Side-chain replacements in a minibinder against Chloropicon glutaredoxin

The target was glutaredoxin from Chloropicon: MPPKVILYTSSVSFGASTRGHTSNMKHILDSKGVKYEEVDLATNRERADEMVKVSGGERKLPQLHVDEKSYGGWDSVQELEDCGELSKILQV

The starting minibinder was: SEEEEERFVQEGVRIIQKNYIAEPKDDTLNQLILGDRLEDFSPSERRMARRALKQIKELRKEYLAENQ

Modelled complex:
Amino acid sequence: MPPKVILYTSSVSFGASTRGHTSNMKHILDSKGVKYEEVDLATNRERADEMVKVSGGERKLPQLHVDEKSYGGWDSVQELEDCGELSKILQV
Amino acid sequence: SEEEEERFVQEGVRIIQKNYIAEPKDDTLNQLILGDRLEDFSPSERRMARRALKQIKELRKEYLAENQ
Repeated sequence: MPPKVILYTSSVSFGASTRGHTSNMKHILDSKGVKYEEVDLATNRERADEMVKVSGGERKLPQLHVDEKSYGGWDSVQELEDCGELSKILQV
Repeated sequence: SEEEEERFVQEGVRIIQKNYIAEPKDDTLNQLILGDRLEDFSPSERRMARRALKQIKELRKEYLAENQ
């Protein structure tokens, strides 16, 4: 059974770093063939509370959740990829 | 350009006004929607974010005054 993967983003972010991290996150998920739901918090207000509840208070975007567990933003995901854990988490 | 910046600012304000104008806490809403911290932004990004935040705060004041 494939994992439930959610990528939380913001379409109204003015920060180039945040936009770049979002692009990198989408690219790595796409390159691994992972099916995921992109949730734009700018237009999905109700989803912001669920993100924060699962993450234990982390609000930074983009944020990757897999099977109701937060794996953080690009820096964390990059680290998981570098150590070979990301594909195991994503079951790919 | 100033025209591109204004278009970007107005689009962000429009989306936030539509989806978040009734949200009770400005600072939490703005950080969640507009990104992390302003000190991590370039000068151009700071200018756009400040203009968007100012407009959102003014619109929210009007909303609350009309609905209180």

Every structure and binding verdict here is a prediction from a modeled interface, not a measurement.

Trial 1 made F8T, E23S and A52S in the starting design, the first parent. Binder Phe8 and Ala52, on helices 1 and 3, had rested against target Phe14, while loop residue Glu23 formed a salt bridge with target Arg45. The variant was predicted to bind far less avidly than the parent and was dropped. No reliable pose emerged. Losing hydrophobic cover and a charge pair could both have mattered, but their effects were not separated.

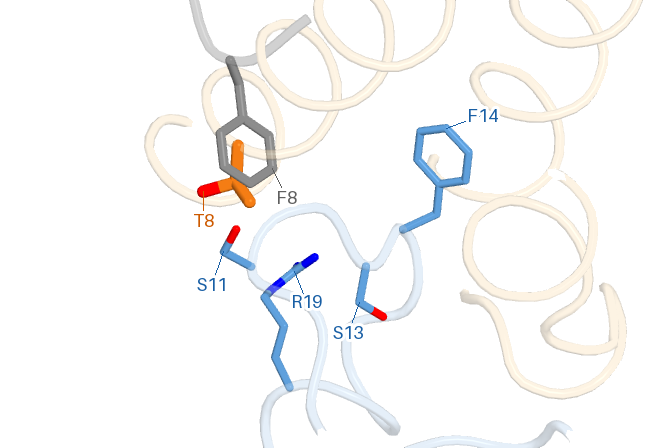
F8T near target Phe14 and Arg19, with the old side chain gray, the new one orange and target residues blue. These views use one predicted model apiece and draw its polar contacts as dashes; the description keeps to bonds found in a majority of the models.

Trial 2 combined I15M, Y20I, E23L and A49M. Binder Ile15 had touched target Val12 and Ala42, Tyr20 had hydrogen-bonded to the backbone of target Leu41, Glu23 had paired with target Arg45, and Ala49 had met target Phe14. The set worsened modeled binding, so the parent stayed. The variant could not be placed with confidence, leaving the cause open.

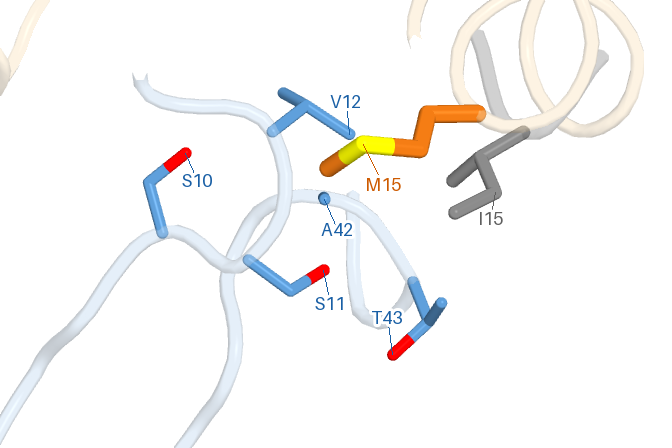
I15M, overlaid on the parent's pose, near target Val12 and Ala42.

Trial 3 paired F8D with A49W, at two binder positions flanking target Phe14. It was flagged for a predicted affinity loss and set aside. The pose was uncertain, though a charge and a bulky ring might both fit poorly in a snug hydrophobic pocket.

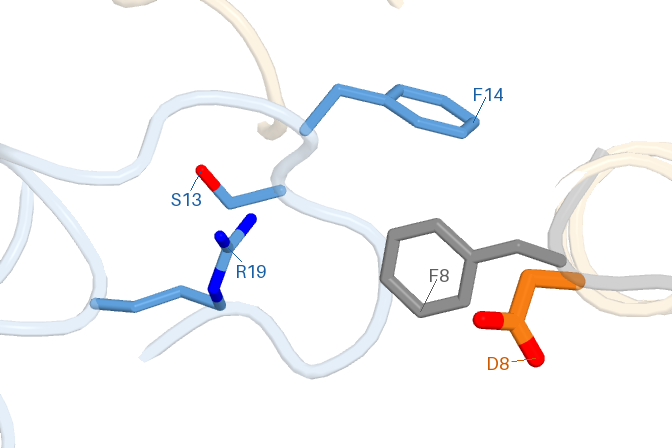
F8D, overlaid on the parent's pose, near target Phe14 and Arg19.

Trial 4 tried N19Y in helix 1, where the asparagine had only grazed target Ala42, Thr43 and Arg45. The predicted call was reduced binding, and Asn19 stayed. There was no dependable structure to explain this; perhaps the ring lacked room.

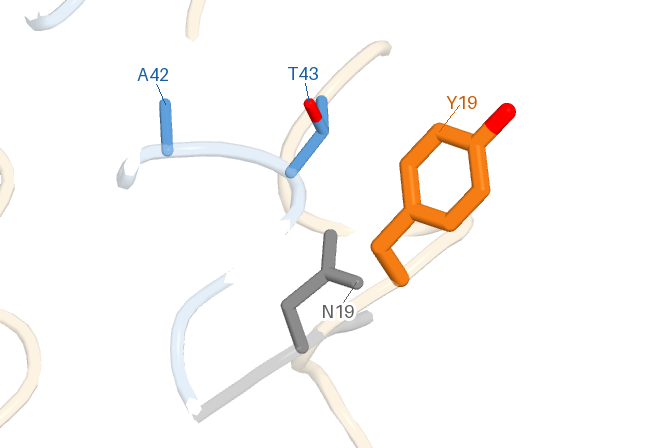
N19Y beside target Ala42 and Thr43.

Trial 5 made G12K in helix 1, where glycine had scarcely reached target Val12. It seemed to help computed binding and became the parent. Binder Lys12 lay against target Val12 and Phe14 and hydrogen-bonded to the backbone of Ser11. Binder Ile33 and Asp36 also gained hydrogen bonds to target Ser13 and His21, respectively. Lysine probably suited the site because its carbon chain could cover nonpolar groups while its tip reached a backbone oxygen.

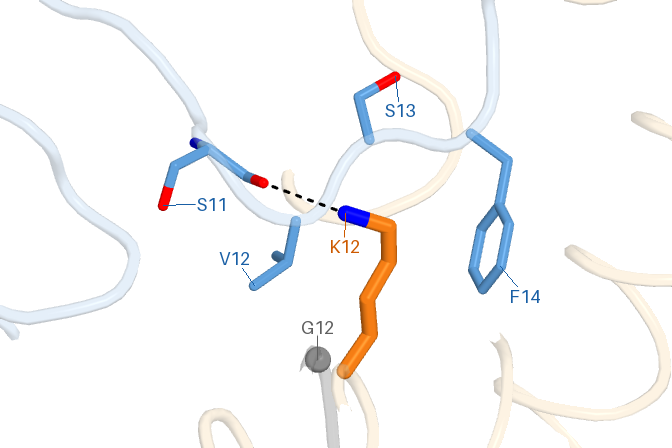
G12K beside target Ser11, Val12 and Phe14.

Trial 6 put A22D in the loop after helix 1, where alanine had made no lasting contact. The variant was expected to bind more avidly than the parent and replaced it. Binder Asp22 joined Glu23 in salt-bridging target Arg45, a likely source of the gain, since arginine can engage two carboxylates. Other new contacts included hydrogen bonds from the binder's Asn19 backbone to that arginine and from binder Thr28 to target Arg59.

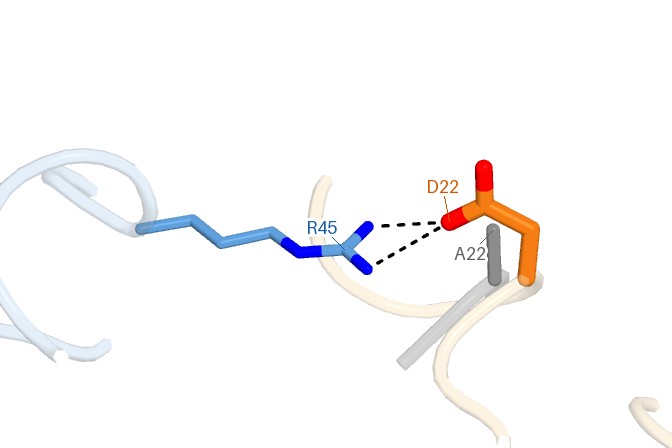
A22D beside target Arg45.

Trial 7 tested K12M, removing the lysine that had spanned target Ser11, Val12 and Phe14. This worsened predicted binding, so Lys12 remained. Methionine touched all three but made no hydrogen bond, and binder Ile33 and Asp36 lost hydrogen bonds too. A long nonpolar chain was apparently not enough without the charged, hydrogen-donating tip.

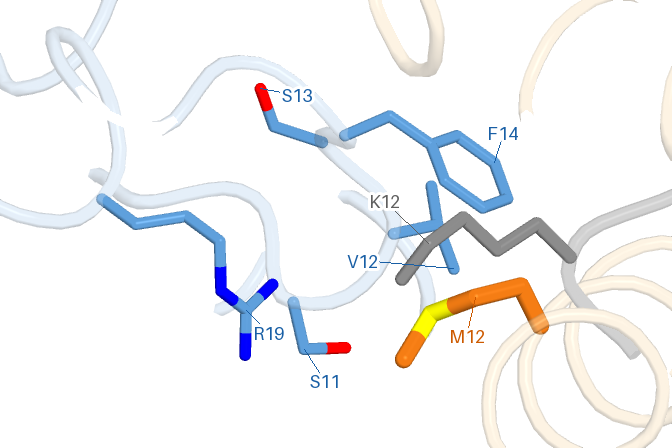
K12M beside target Ser11, Val12 and Phe14.

Trial 8 joined I16L in helix 1 with Q31Y in helix 2. The old residues had leaned on target Val12 and Arg59, respectively. The pair was flagged for a predicted affinity gain and kept. Binder Leu16 still met target Val12, while Tyr31 reached target Met51 and Leu61 as well as Arg59. The ring's broader footprint may have outweighed losses elsewhere, including binder Thr28's hydrogen bond, but neither replacement was tested alone.

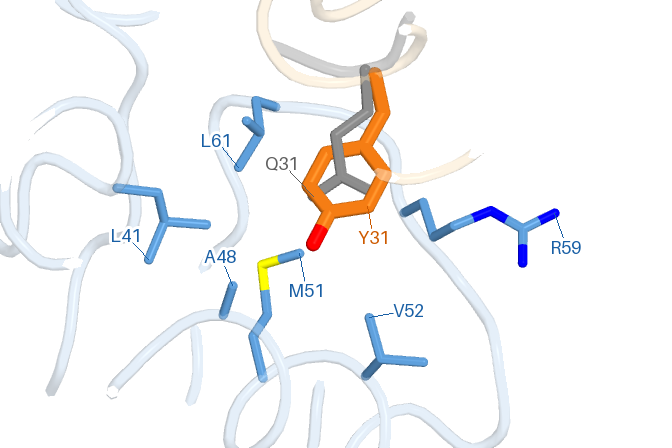
Q31Y among target Met51, Arg59 and Leu61.

Trial 9 made E23Q, neutralizing one of the loop's two partners for target Arg45. The computed call was reduced binding, and Glu23 stayed. Glutamine only brushed the arginine, and binder Asp36 lost its backbone hydrogen bond with target Leu61. Because glutamine is nearly glutamate's shape, the charge probably mattered, even with binder Asp22 next door.

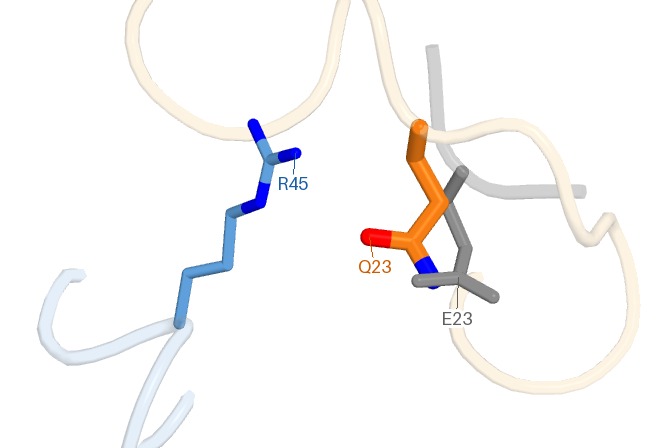
E23Q beside target Arg45.

Trial 10 combined F8E, Y20Q and I33D. Binder Phe8 by now only skimmed target Phe14, Ile33 in helix 2 pressed against that ring, and Tyr20 covered target Leu41, Ala42 and Arg45. The set seemed to hurt modeled binding badly and was dropped. The binder shifted, with Glu8 and Asp33 salt-bridging target Arg19 and Arg59, respectively. Binder Gln20 kept almost no contact, Lys12 lost its hydrogen bond and Asp22 its salt bridge. New charge pairs apparently could not repay the disrupted fit.

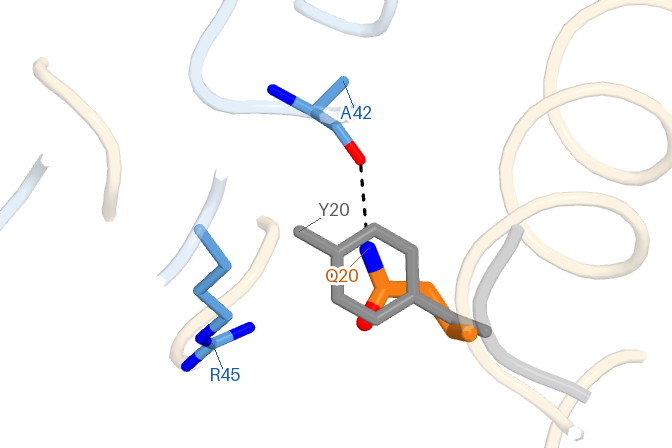
Y20Q near target Ala42 and Arg45, with the parent overlaid on the new pose.

Trial 11 tried F41M in the loop before helix 3, where phenylalanine had sat on target Phe14 and Gly15. The variant was predicted to bind more avidly than the parent and was adopted. Methionine kept both contacts, while binder Asp36 gained hydrogen bonds to target Thr18 and no longer sat near the like charge of target Asp75. The flexible side chain may have let the loop settle better, although binder Tyr31 and Ile33 each lost a contact.

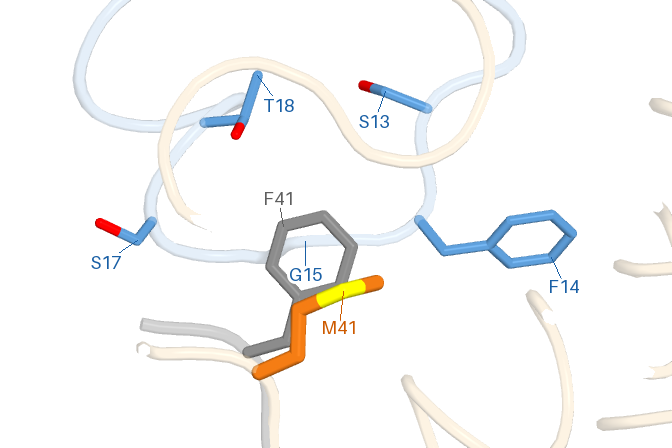
F41M near target Phe14, Gly15 and Thr18.

Trial 12 made E2P, D27E, L34F and L38E. Binder Glu2 and Leu38 had no consistent target partners; in helix 2, Asp27 had salt-bridged target Arg59 and Leu34 had grazed target Thr18. The set improved computed binding, and all four were carried forward. Binder Glu27 lay along target Arg59, Phe34 remained marginal, and the other two stayed out of contact. These contacts did not explain the gain.

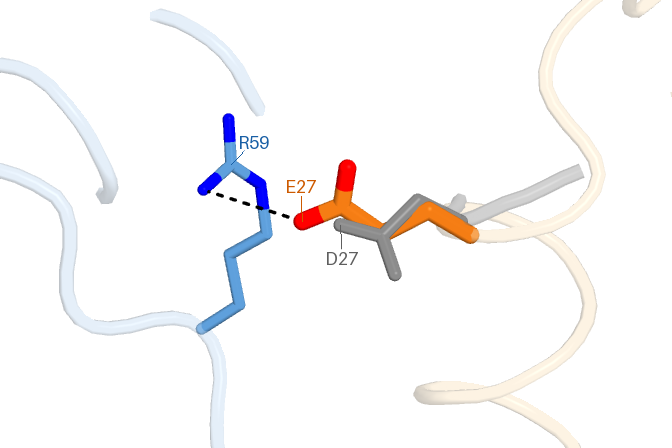
D27E beside target Arg59.

Trial 13 combined N19D, L32M and M48Q, one in each helix. Binder Asn19 had hydrogen-bonded to target Ala42 and Arg45, Leu32 had touched target Leu41 while its backbone bonded to Ser10 and Ser13, and Met48 had covered target Phe14. The trio was flagged for a large predicted affinity loss and discarded. Most contacts survived, and binder Met32 even reached target Ala42, but binder Asp19 lost the bond to that residue's backbone. Aspartate lacks asparagine's hydrogen donor, and Gln48 put a polar group against the target's ring; either might have contributed.

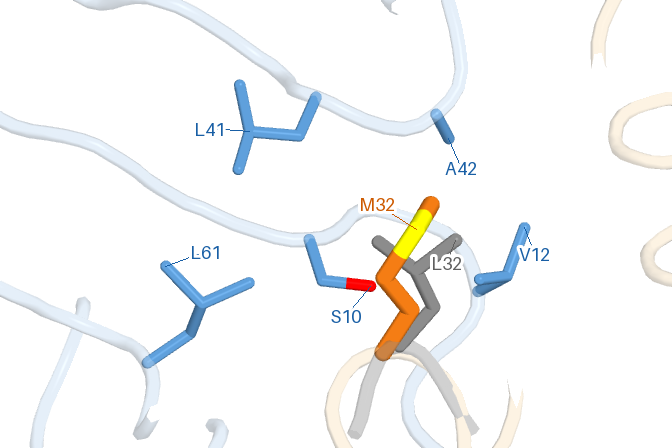
L32M near target Ser10, Leu41 and Ala42.

Trial 14 made Q17K, N30Y and E66A, again one per helix, at positions without persistent target contacts. The predicted call was enhanced binding, and this became the parent. None of the new residues engaged the target steadily either. Elsewhere, binder Asp40 gained a hydrogen bond to target Ser17, and binder Tyr31 traded target Leu61 for Lys60. The benefit was presumably indirect.

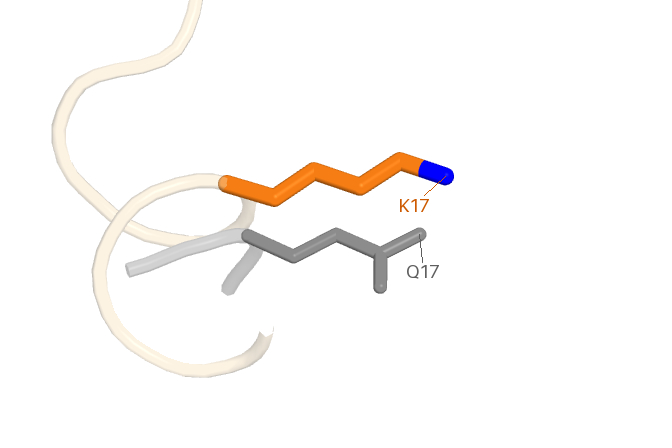
Q17K, with no target residue close enough to draw.

Trial 15 tested K12R, where lysine still touched target Val12 and Phe14 and bonded to the Ser11 backbone. It seemed binding-neutral in the prediction, so Lys12 stayed. Arginine kept the packing and bonded to the backbone of target Ser13 instead, while approaching the positive charge of target Arg19. Alongside glycine and methionine, this suggested that the position favored a long side chain ending in a hydrogen donor.

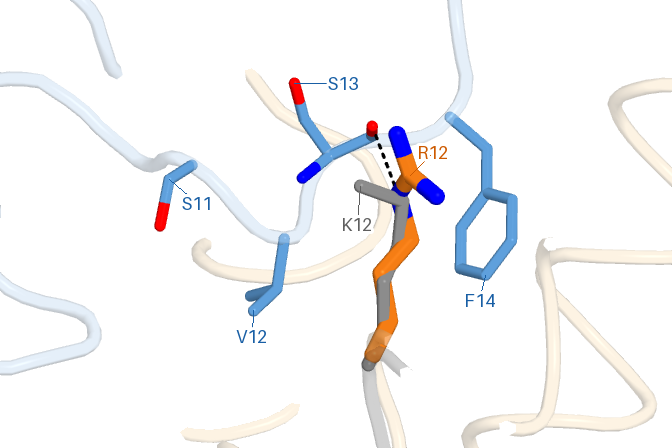
K12R beside target Ser11, Val12, Ser13 and Phe14.

Trial 16 made L16G, removing a helix 1 side chain that had rested on target Val12. The variant was expected to bind far less avidly than the parent and was dropped. No trustworthy pose was found. Glycine offers no side chain for packing and tends to loosen helices, and both effects may have counted.

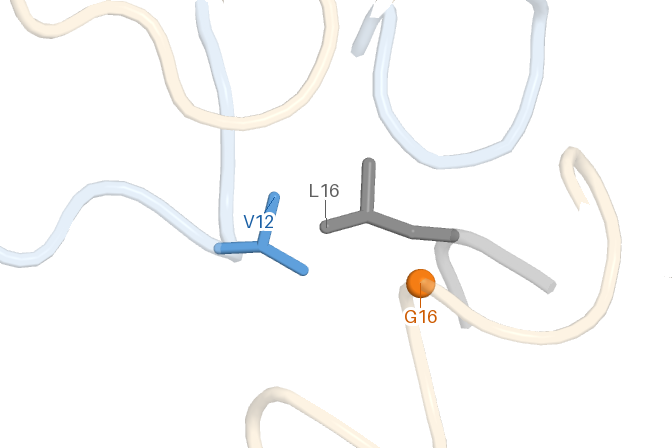
L16G beside target Val12.

Trial 17 tried I15Y in helix 1, where isoleucine had nestled against target Val12 and Ala42. This worsened modeled binding, so Ile15 remained. Tyrosine contacted target Thr43 instead, suggesting that it was too large for the original niche.

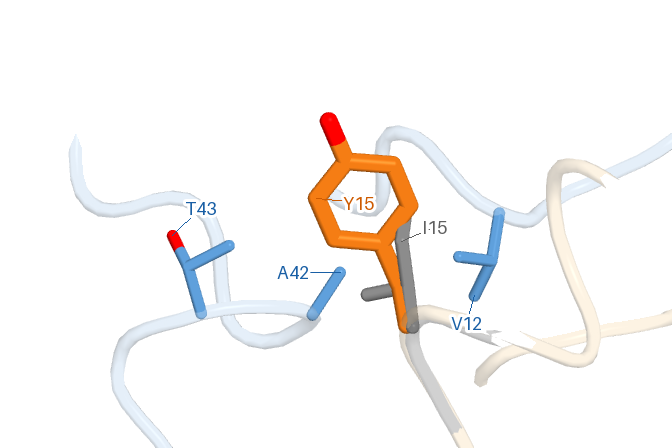
I15Y near target Val12, Ala42 and Thr43.

Trial 18 combined T28R, Y31F and A49G. In helix 2, binder Thr28 had regained its hydrogen bond to target Arg59, and Tyr31 lay against target Arg59 and Lys60; binder Ala49 met target Phe14. The set was flagged for a large predicted affinity loss and was not kept. Binder Arg28 salt-bridged target Asp49, and Phe31 touched target Leu41, Met51, Arg59 and Leu61. However, binder Gly49 hardly reached target Phe14, and Asp36 lost its bonds to target Thr18. Those losses may have dominated, though no single replacement could be blamed.

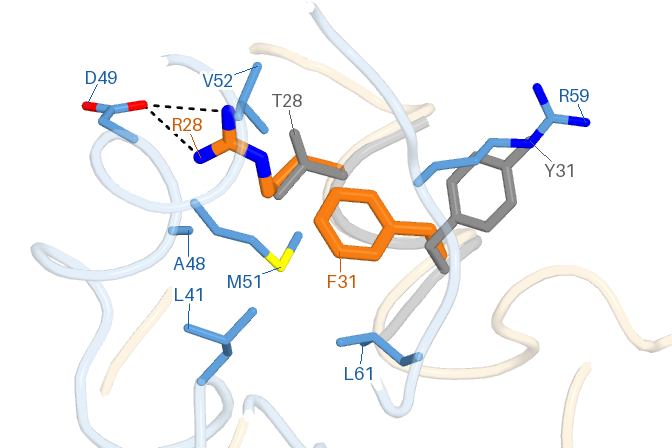
Y31F and T28R near target Asp49, Met51, Arg59 and Leu61.

The best design came from trial 14 and was predicted to bind far better than the start. It carried E2P, G12K, I16L, Q17K, A22D, D27E, N30Y, Q31Y, L34F, L38E, F41M and E66A: SPEEEERFVQEKVRILKKNYIDEPKDETLYYLIFGDREEDMSPSERRMARRALKQIKELRKEYLAANQ

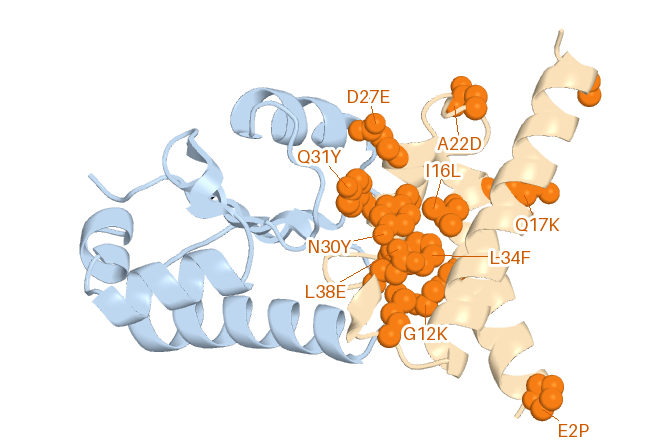
The whole final complex, with the target pale blue, the binder pale orange and side chains that differ from the start as orange spheres.

The predictions favored a hydrophobic wrap around the target's Val12 and Phe14. Binder Ile15 and Leu16 covered the valine with medium-sized aliphatic side chains, while Val9, Ile33, Met41, Met48, Ala49 and Ala52 surrounded the phenylalanine. Binder position 12 did best with lysine or arginine, which touched both and donated a hydrogen bond to the target backbone.

Around that core, the models favored acids at binder positions 22 and 23 facing target Arg45, with binder Asn19 and Tyr20 bonding to the backbone of target Ala42 and Leu41. Binder Glu27, Thr28 and Tyr31 offered target Arg59 a charge, a hydroxyl and a ring, and binder Asp36 hydrogen-bonded to target Thr18, His21 and Leu61, though these roles were not tested singly.

In the binder, the predictions argued against tyrosine at 15 or 19, glycine at 16, a nonpolar tip at 12 and a neutral residue at 23. On the weaker evidence of combined replacements, they also disfavored making the pocket around target Phe14 more polar or less filled, even when new salt bridges formed.